Minibinder variants against an Anaerolineales lipoyl-binding domain-containing protein

The target is a lipoyl-binding domain-containing protein from Anaerolineales.

Target sequence: MIWLNGRTHQYERVLPRGGGAASLDVSLSATIPAVVADILVNVGDQVQDGDKLILLESMKMVIPIQAPYSGTVSAINCQKGESVQAGTPLIELDET

Starting binder sequence: SARLRRLRAVYENKIRQLQEIKDKLEKRIKETGDEDAKRMYKAVKEFVEGNMRGYMAALAALAQ

Computed backbone of the complex, before any changes:
């Protein structure tokens, strides 16, 4: 249990799990508890590997969520101003 | 393969981001006079270090 940005957060472990294949989707989850500062894309948008999709803010640091491959945004699972925990999937991407 | 190289790059980028966060936390811990803030920064730093170790282990496993 950690207090952050005026809220108490329960940290979730954000570690890759070896079930036979590692996941690129780890880059689409929050790294530390944060507030969603901006969502730079819409559902249906085409994005390229490395594109910034969401900006998170924690402890006055801006932490970008970046596309791990080229694809189409299929879902956005957060909204601007929302507090998110580490490991929370924020966006879904269909790989092209 | 291209997917394996990309996964490695993702893990390396996560480690880099976590290191930058850790460095900023260490600076804030040294500079703050607020003991409540210091405790919070140290707790987040421990969480960051744990995640860094997890990604480093995963990265090492990919090399094998």
């Amino acid at each position: 249990m950690i207090w952050l940005n005026g809220r108490t957060h329960q940290y979730e472990r954000v570690l890759p799990r070896g079930g036979g294949a590692a996941s690129l989707d780890v880059s689409l989850s929050a790294t530390i508890p944060a507030v969603v500062a901006d969502i730079l894309v819409n559902v249906g948008d085409q994005v390229q590997d490395g594109d910034k999709l969401i900006l998170l803010e924690s402890m006055k640091m801006v932490i970008p969520i970046q596309a791990p491959y080229s694809g189409t945004v299929s879902a956005i699972n957060c909204q601007k101003g929302e507090s998110v925990q580490a490991g929370t999937p924020l966006i879904e991407l269909d790989e092209t | 393969s291209a997917r394996l190289r990309r996964l490695r790059a993702v893990y390396e980028n996560k480690i880099r981001q976590l290191q930058e966060i850790k460095d900023k936390l260490e600076k804030r811990i040294k500079e703050t006079g607020d003991e409540d803030a210091k405790r919070m920064y140290k707790a987040v730093k421990e969480f960051v270090e744990g995640n860094m170790r997890g990604y480093m282990a995963a990265l090492a496993a990919l090399a094998q």

All structures and binding outcomes here are computational predictions, and none has been tested by experiment.

The first variant, V44M+N51Q, gives a large predicted gain over the starting binder. On the binder's second helix, V44 rests against target M59, while the longer M44 also reaches target I32 and P33. Binder position 51 only grazes the target before and after. Fuller coverage of a hydrophobic patch is a plausible reason, although the substitutions are not tested separately. This variant becomes the parent, the best design so far and the base for further substitutions.

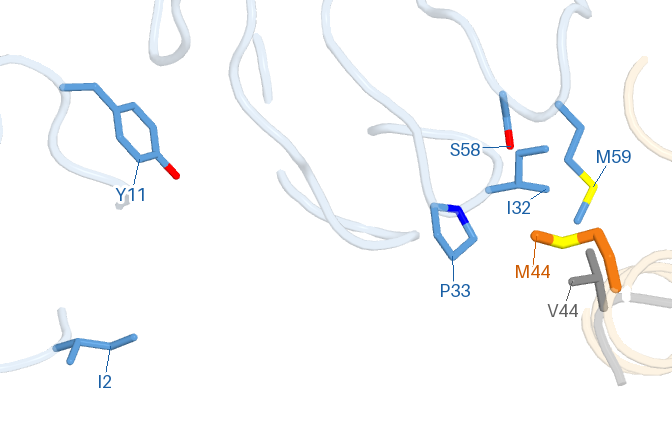
V44M near target I32, P33 and M59, with the old side chain in gray, the new one in orange and target residues in blue. Throughout, dashed lines are the polar contacts of just the one model drawn; only those that persist from model to model count as bonds in the text.

I21K+Y41I is predicted to bind far more weakly than the parent. Binder I21, on the first helix, starts out among target I32, M61 and I63, and binder Y41, on the second, lies against target M59. The variant cannot be placed reliably on the target, so its contacts are unknown. Burying a charged lysine among hydrophobic side chains is probably costly, but Y41I may contribute. Neither is kept.

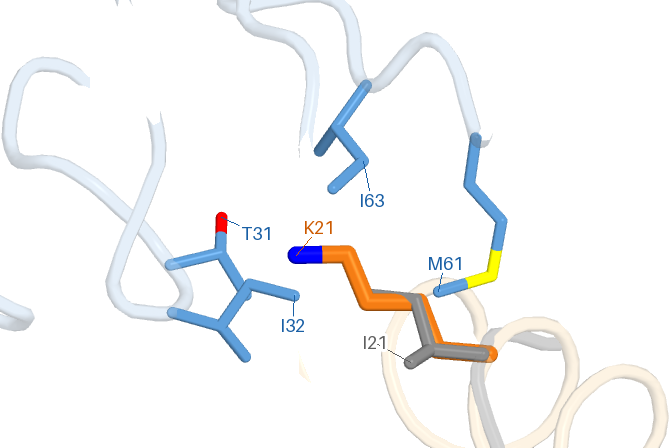
I21K, overlaid on the parent's pose, with target T31, I32, M61 and I63.

K24M+Q51L brings a predicted gain. Binder position 24, on the first helix, contacts target M61 as either lysine or methionine, and position 51 stays in marginal contact with target T31. An uncharged methionine may be the better neighbor for M61, though the contacts change too little to assign credit. Both substitutions pass into the new parent.

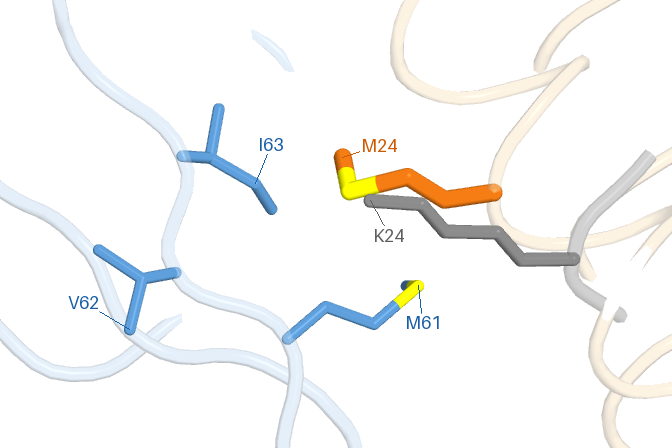
K24M beside target M61, V62 and I63.

K14N, alone on the first helix, is predicted to bind more tightly. Binder K14 lies along target V26 and S27 and hydrogen-bonds to S29 and the V26 backbone. N14 gives these up and settles against target T31, while binder F47 loses touch with target A86. A short, neutral side chain may fit this loop more easily than a long, charged one, even at the price of hydrogen bonds. K14N is carried forward.

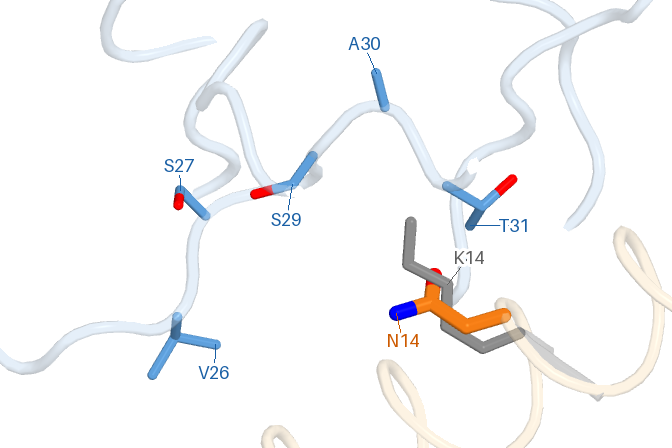
K14N with target V26, S27, S29 and T31.

With Q17M+M40F there is a large predicted loss. Binder Q17, on the first helix, hydrogen-bonds to target T31 and the P64 backbone while leaning on I63. M17 contacts target T31 and I65 but has no amide to make those bonds. Binder position 40, on the second helix, stays on target M59, although binder Y41 and F47 lose target M59 and I32, respectively. The missing hydrogen bonds are a likely cause, but this pair alone cannot establish that.

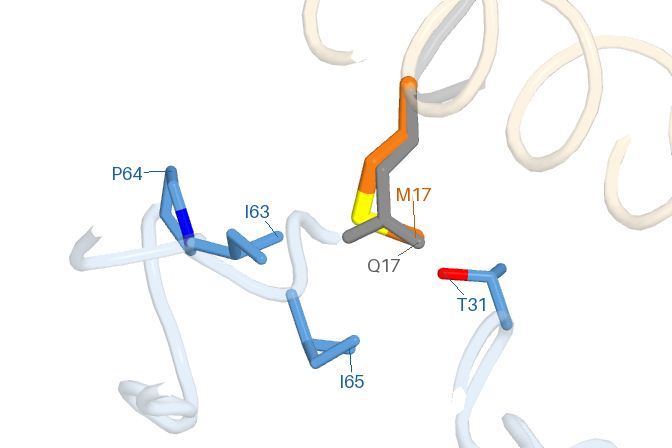
Q17M among target T31, I63, P64 and I65.

Q17P+L25Q is predicted to bind much more weakly. Binder P17 only brushes target I63 and makes none of the glutamine's hydrogen bonds, and proline also tends to disrupt a helix. Further along the first helix, Q25 trades the leucine's packing against target M61 for faint contact with M59 and M61. Binder M40 and Y41 both come away from target M59. Either substitution could do harm, and the parent stands.

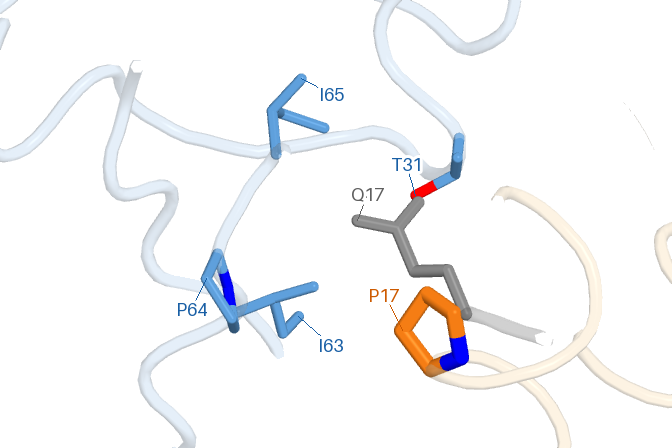
Q17P with target T31, I63, P64 and I65.

The outcome for R28K+M44I is a predicted loss. Binder R28, on the first helix, hydrogen-bonds to the backbone of target M59 and K60, whereas K28 retains only the contact with M61. Binder I44 still touches target M59 but falls short of I32, which binder F47 also loses. A beta-branched residue at position 44 may lack methionine's reach, though its effect cannot be separated from that of R28K.

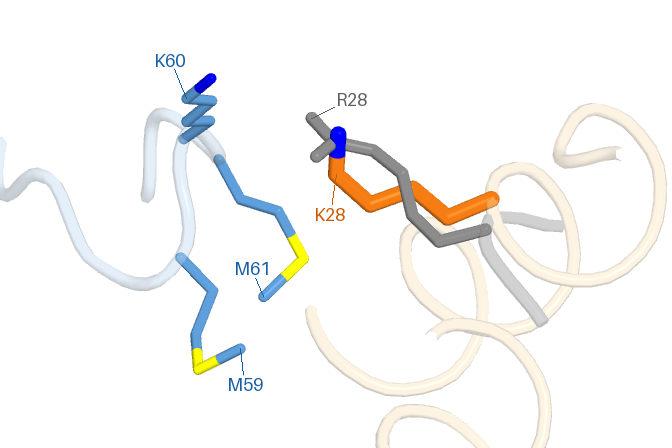
R28K next to target M59, K60 and M61.

R3D+L18E, both on the first helix, is predicted to bind more weakly. Binder R3 only skims target L24, and D3 has no lasting contact. Binder E18 lies against target T31 as the leucine does, but the nearby binder N14 loses its contact with that threonine. Placing a carboxylate at a packed position may carry a desolvation cost, and the added negative charge of the pair could also matter.

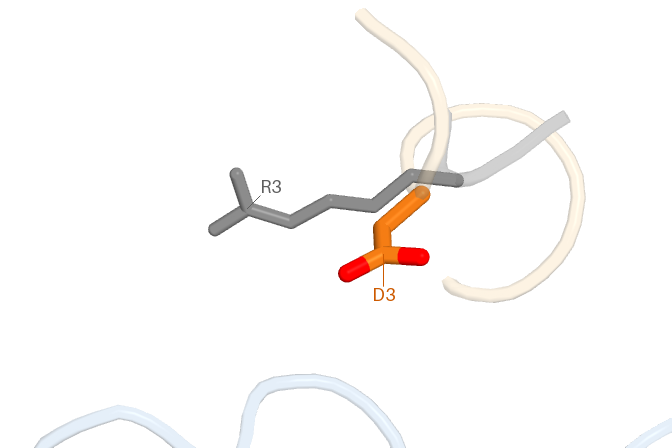
R3D, with the parent overlaid on the variant's pose and no target residue near enough to draw.

L25V+R28Y leaves predicted binding about the same. Both new side chains stay against target M61, and binder I21 now joins them. The arginine's hydrogen bonds to the backbone of target M59 and K60 disappear, which suggests that they are dispensable or that the altered packing makes up for them. The parent is retained.

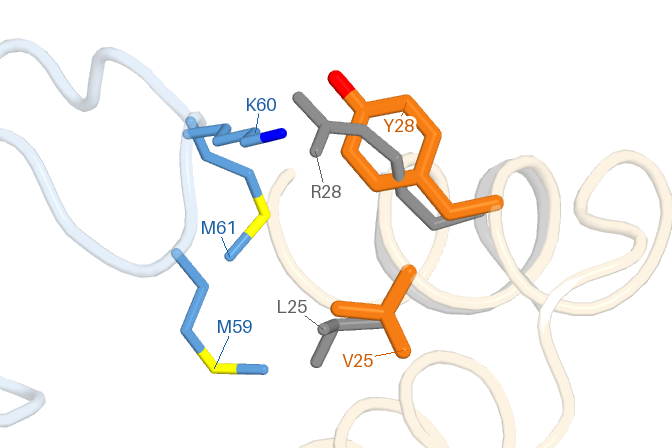
L25V+R28Y around target M59, K60 and M61.

R3V+M44V results in a predicted loss. Binder V3 picks up a contact with target A21, but V44 reaches only M59 and no longer I32. Binder M40 and Y41 also lose target M59. Position 44 again changes alongside another, yet the comparisons with valine and isoleucine consistently point toward methionine, probably because it spans target I32 and M59.

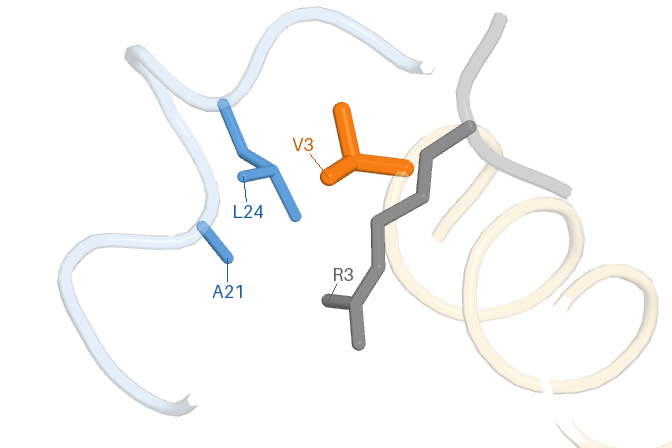
R3V near target A21 and L24.

R6L makes no appreciable difference to predicted binding. Binder R6, early in the first helix, lies against target Y69 and forms a salt bridge with E95. L6 cannot pair charges, but it still touches both residues and adds target V26. The salt bridge may be worth little, or the extra hydrophobic contact may offset its removal. The substitution is not adopted.

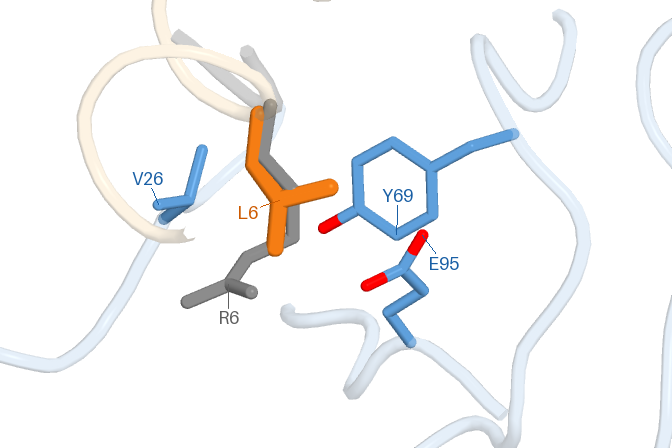
R6L with target V26, Y69 and E95.

Q17V+E20Y is predicted to bind more weakly than the parent. Binder V17 touches target T31 but loses the hydrogen bonds to T31 and the P64 backbone, along with the I63 contact. One turn along the helix, binder E20 is only just within reach of target Q66, and Y20 is similarly loose against V62 and P64. The binder also shifts on the target. The result fits a need for glutamine at position 17, although the bulky tyrosine could play a part.

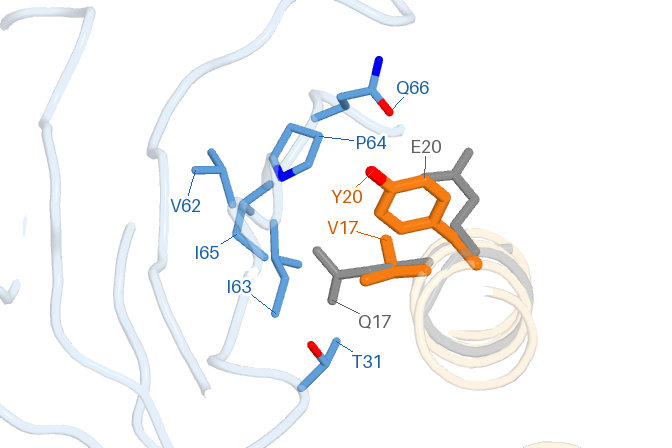
Q17V+E20Y beside target T31 and the stretch from V62 to Q66.

With R6K, predicted binding is essentially unchanged. Binder K6 stays against target Y69 and E95 but makes its salt bridge with D25. Together with R6L, this suggests that the particular charge pairing with E95 is not required. The parent keeps R6.

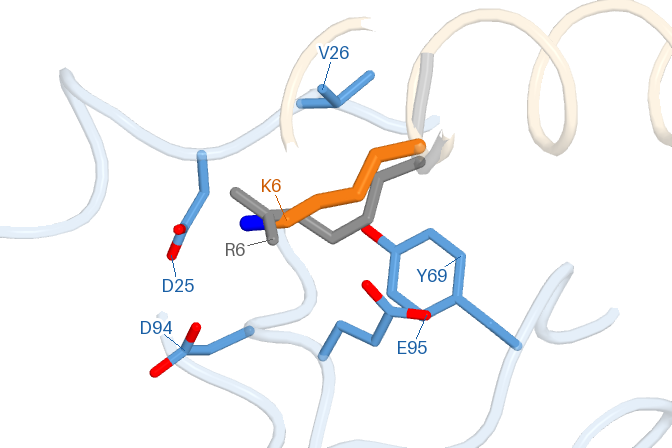
R6K among target D25, Y69 and E95.

L7I is predicted to bind about as well as the parent. Binder L7, on the first helix, makes only glancing contact with target D25 and V26, and I7 just brushes D25. Exchanging similar hydrophobic side chains at a loosely packed position appears to matter little, and L7 stays.

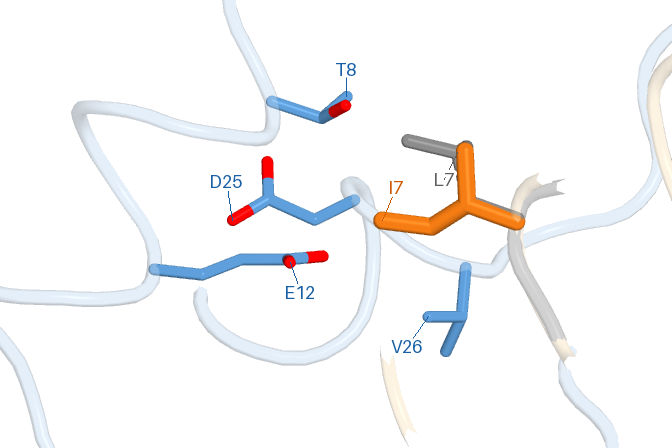
L7I near target D25 and V26, with the parent overlaid on the variant's pose.

I21N causes a large predicted loss. Binder I21 fits against target I32 and I63, whereas the polar N21 hardly engages either. Binder Q17 also loses its hydrogen bonds to target T31 and the P64 backbone. This single substitution isolates position 21, and suggests that isoleucine both supplies hydrophobic packing and holds the neighboring glutamine in place. The earlier result with I21K+Y41I agrees.

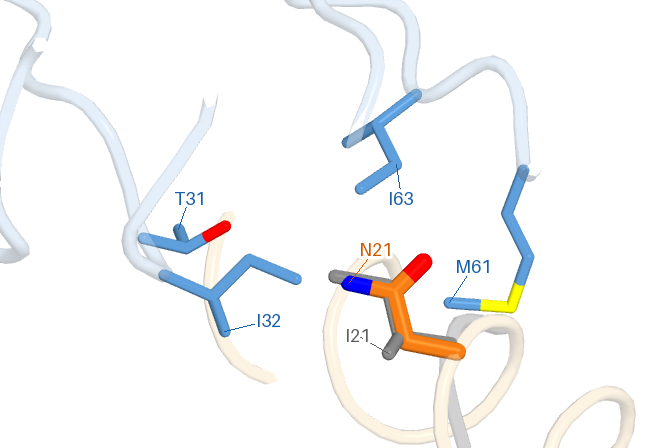
I21N with target T31, I32, M61 and I63.

For R6H+R28W, the predicted loss is large. Binder H6 remains against target Y69 and E95 without a salt bridge, and W28 contacts target K60 and M61 without the arginine's backbone hydrogen bonds. Binder L25 moves from target M61 to M59, and binder F47 from target I32 to A86. Other variants lose the same polar bonds at no net predicted cost, so their absence does not explain the result well. The large indole may disturb nearby packing, but histidine cannot be ruled out.

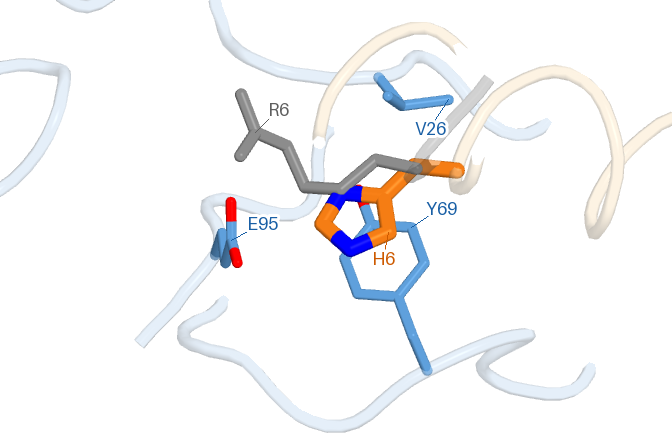
R6H beside target V26, Y69 and E95.

R6L+M40F produces no clear predicted change. Binder L6 contacts target L24, V26, Y69 and E95, while F40 gives up target M59 and finds no stable partner. Binder Y41 and F47 lose target M59 and I32, just as in Q17M+M40F. Since R6L alone is neutral, M40F seems tolerated, which makes Q17M the likelier source of that earlier loss. The parent is unchanged.

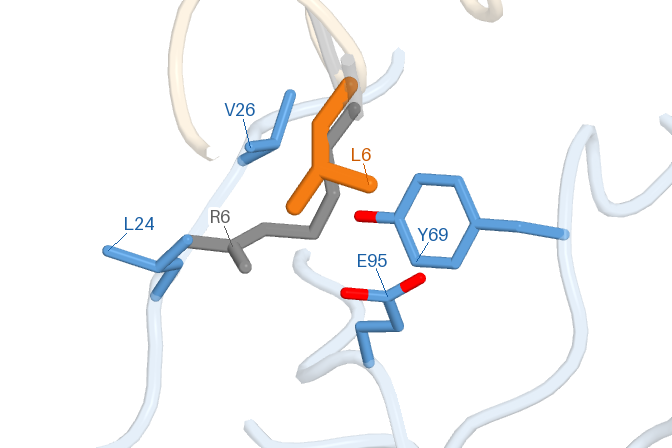
R6L with target L24, V26, Y69 and E95.

E20S+L51Q is predicted to bind more tightly. Binder S20 has no persistent contact, where E20 grazes target Q66. Binder Q51 replaces the leucine's light touch on target T31 and I32 with a hydrogen bond to the T31 backbone, and binder F47 regains target A86. That bond may help, but Q51 lacks it in an earlier parent, and its replacement there accompanies a predicted gain. Its value may therefore depend on its neighbors, or removing the glutamate may be what counts. Both substitutions are kept.

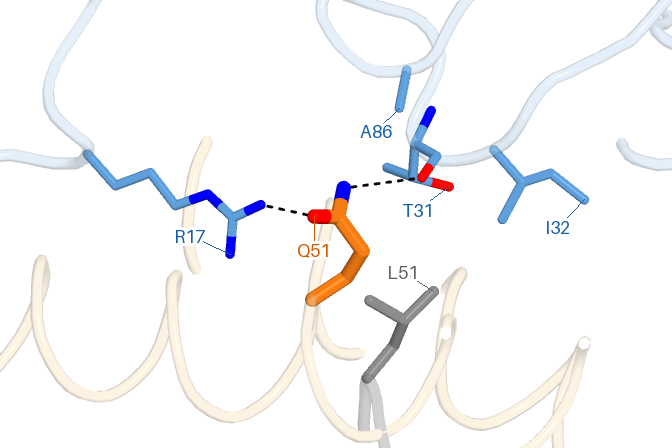
L51Q near target T31, I32 and A86.

The best design overall is the starting binder with K14N+E20S+K24M+V44M+N51Q. It is predicted to bind far more tightly than the start, and its interface is modelled with confidence.

Final binder sequence: SARLRRLRAVYENNIRQLQSIKDMLEKRIKETGDEDAKRMYKAMKEFVEGQMRGYMAALAALAQ

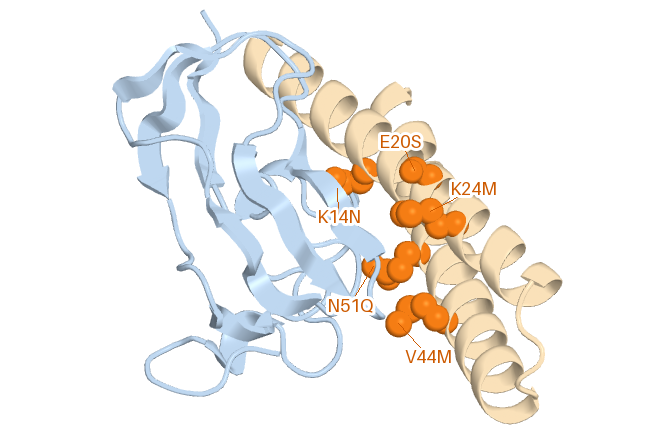
The final complex, with the target in pale blue, the binder in pale orange and side chains that differ from the start as orange spheres.

The predictions favor a binder that covers the target's hydrophobic I32, M59, M61 and I63 and makes neutral hydrogen bonds around T31. Binder positions 21 and 17 have the strongest support. Position 21 calls for a hydrophobic side chain such as isoleucine against target I32 and I63, and position 17 for a glutamine linking target T31 to the P64 backbone. Asparagine is preferred to lysine at binder position 14. Paired substitutions point, less firmly, to methionine at binder position 44 across target I32 and M59, methionine at 24 against target M61, leucine at 18 against target T31, and glutamine at 51 together with serine at 20.

The predictions leave more freedom at binder position 6, which accepts leucine or lysine, at 7, which accepts isoleucine, and apparently at 40. They argue against polar or charged residues at binder position 21 and against removing the amide at 17. They also give reason for caution over glutamate at 18, beta-branched residues at 44, and tryptophan at 28 combined with histidine at 6.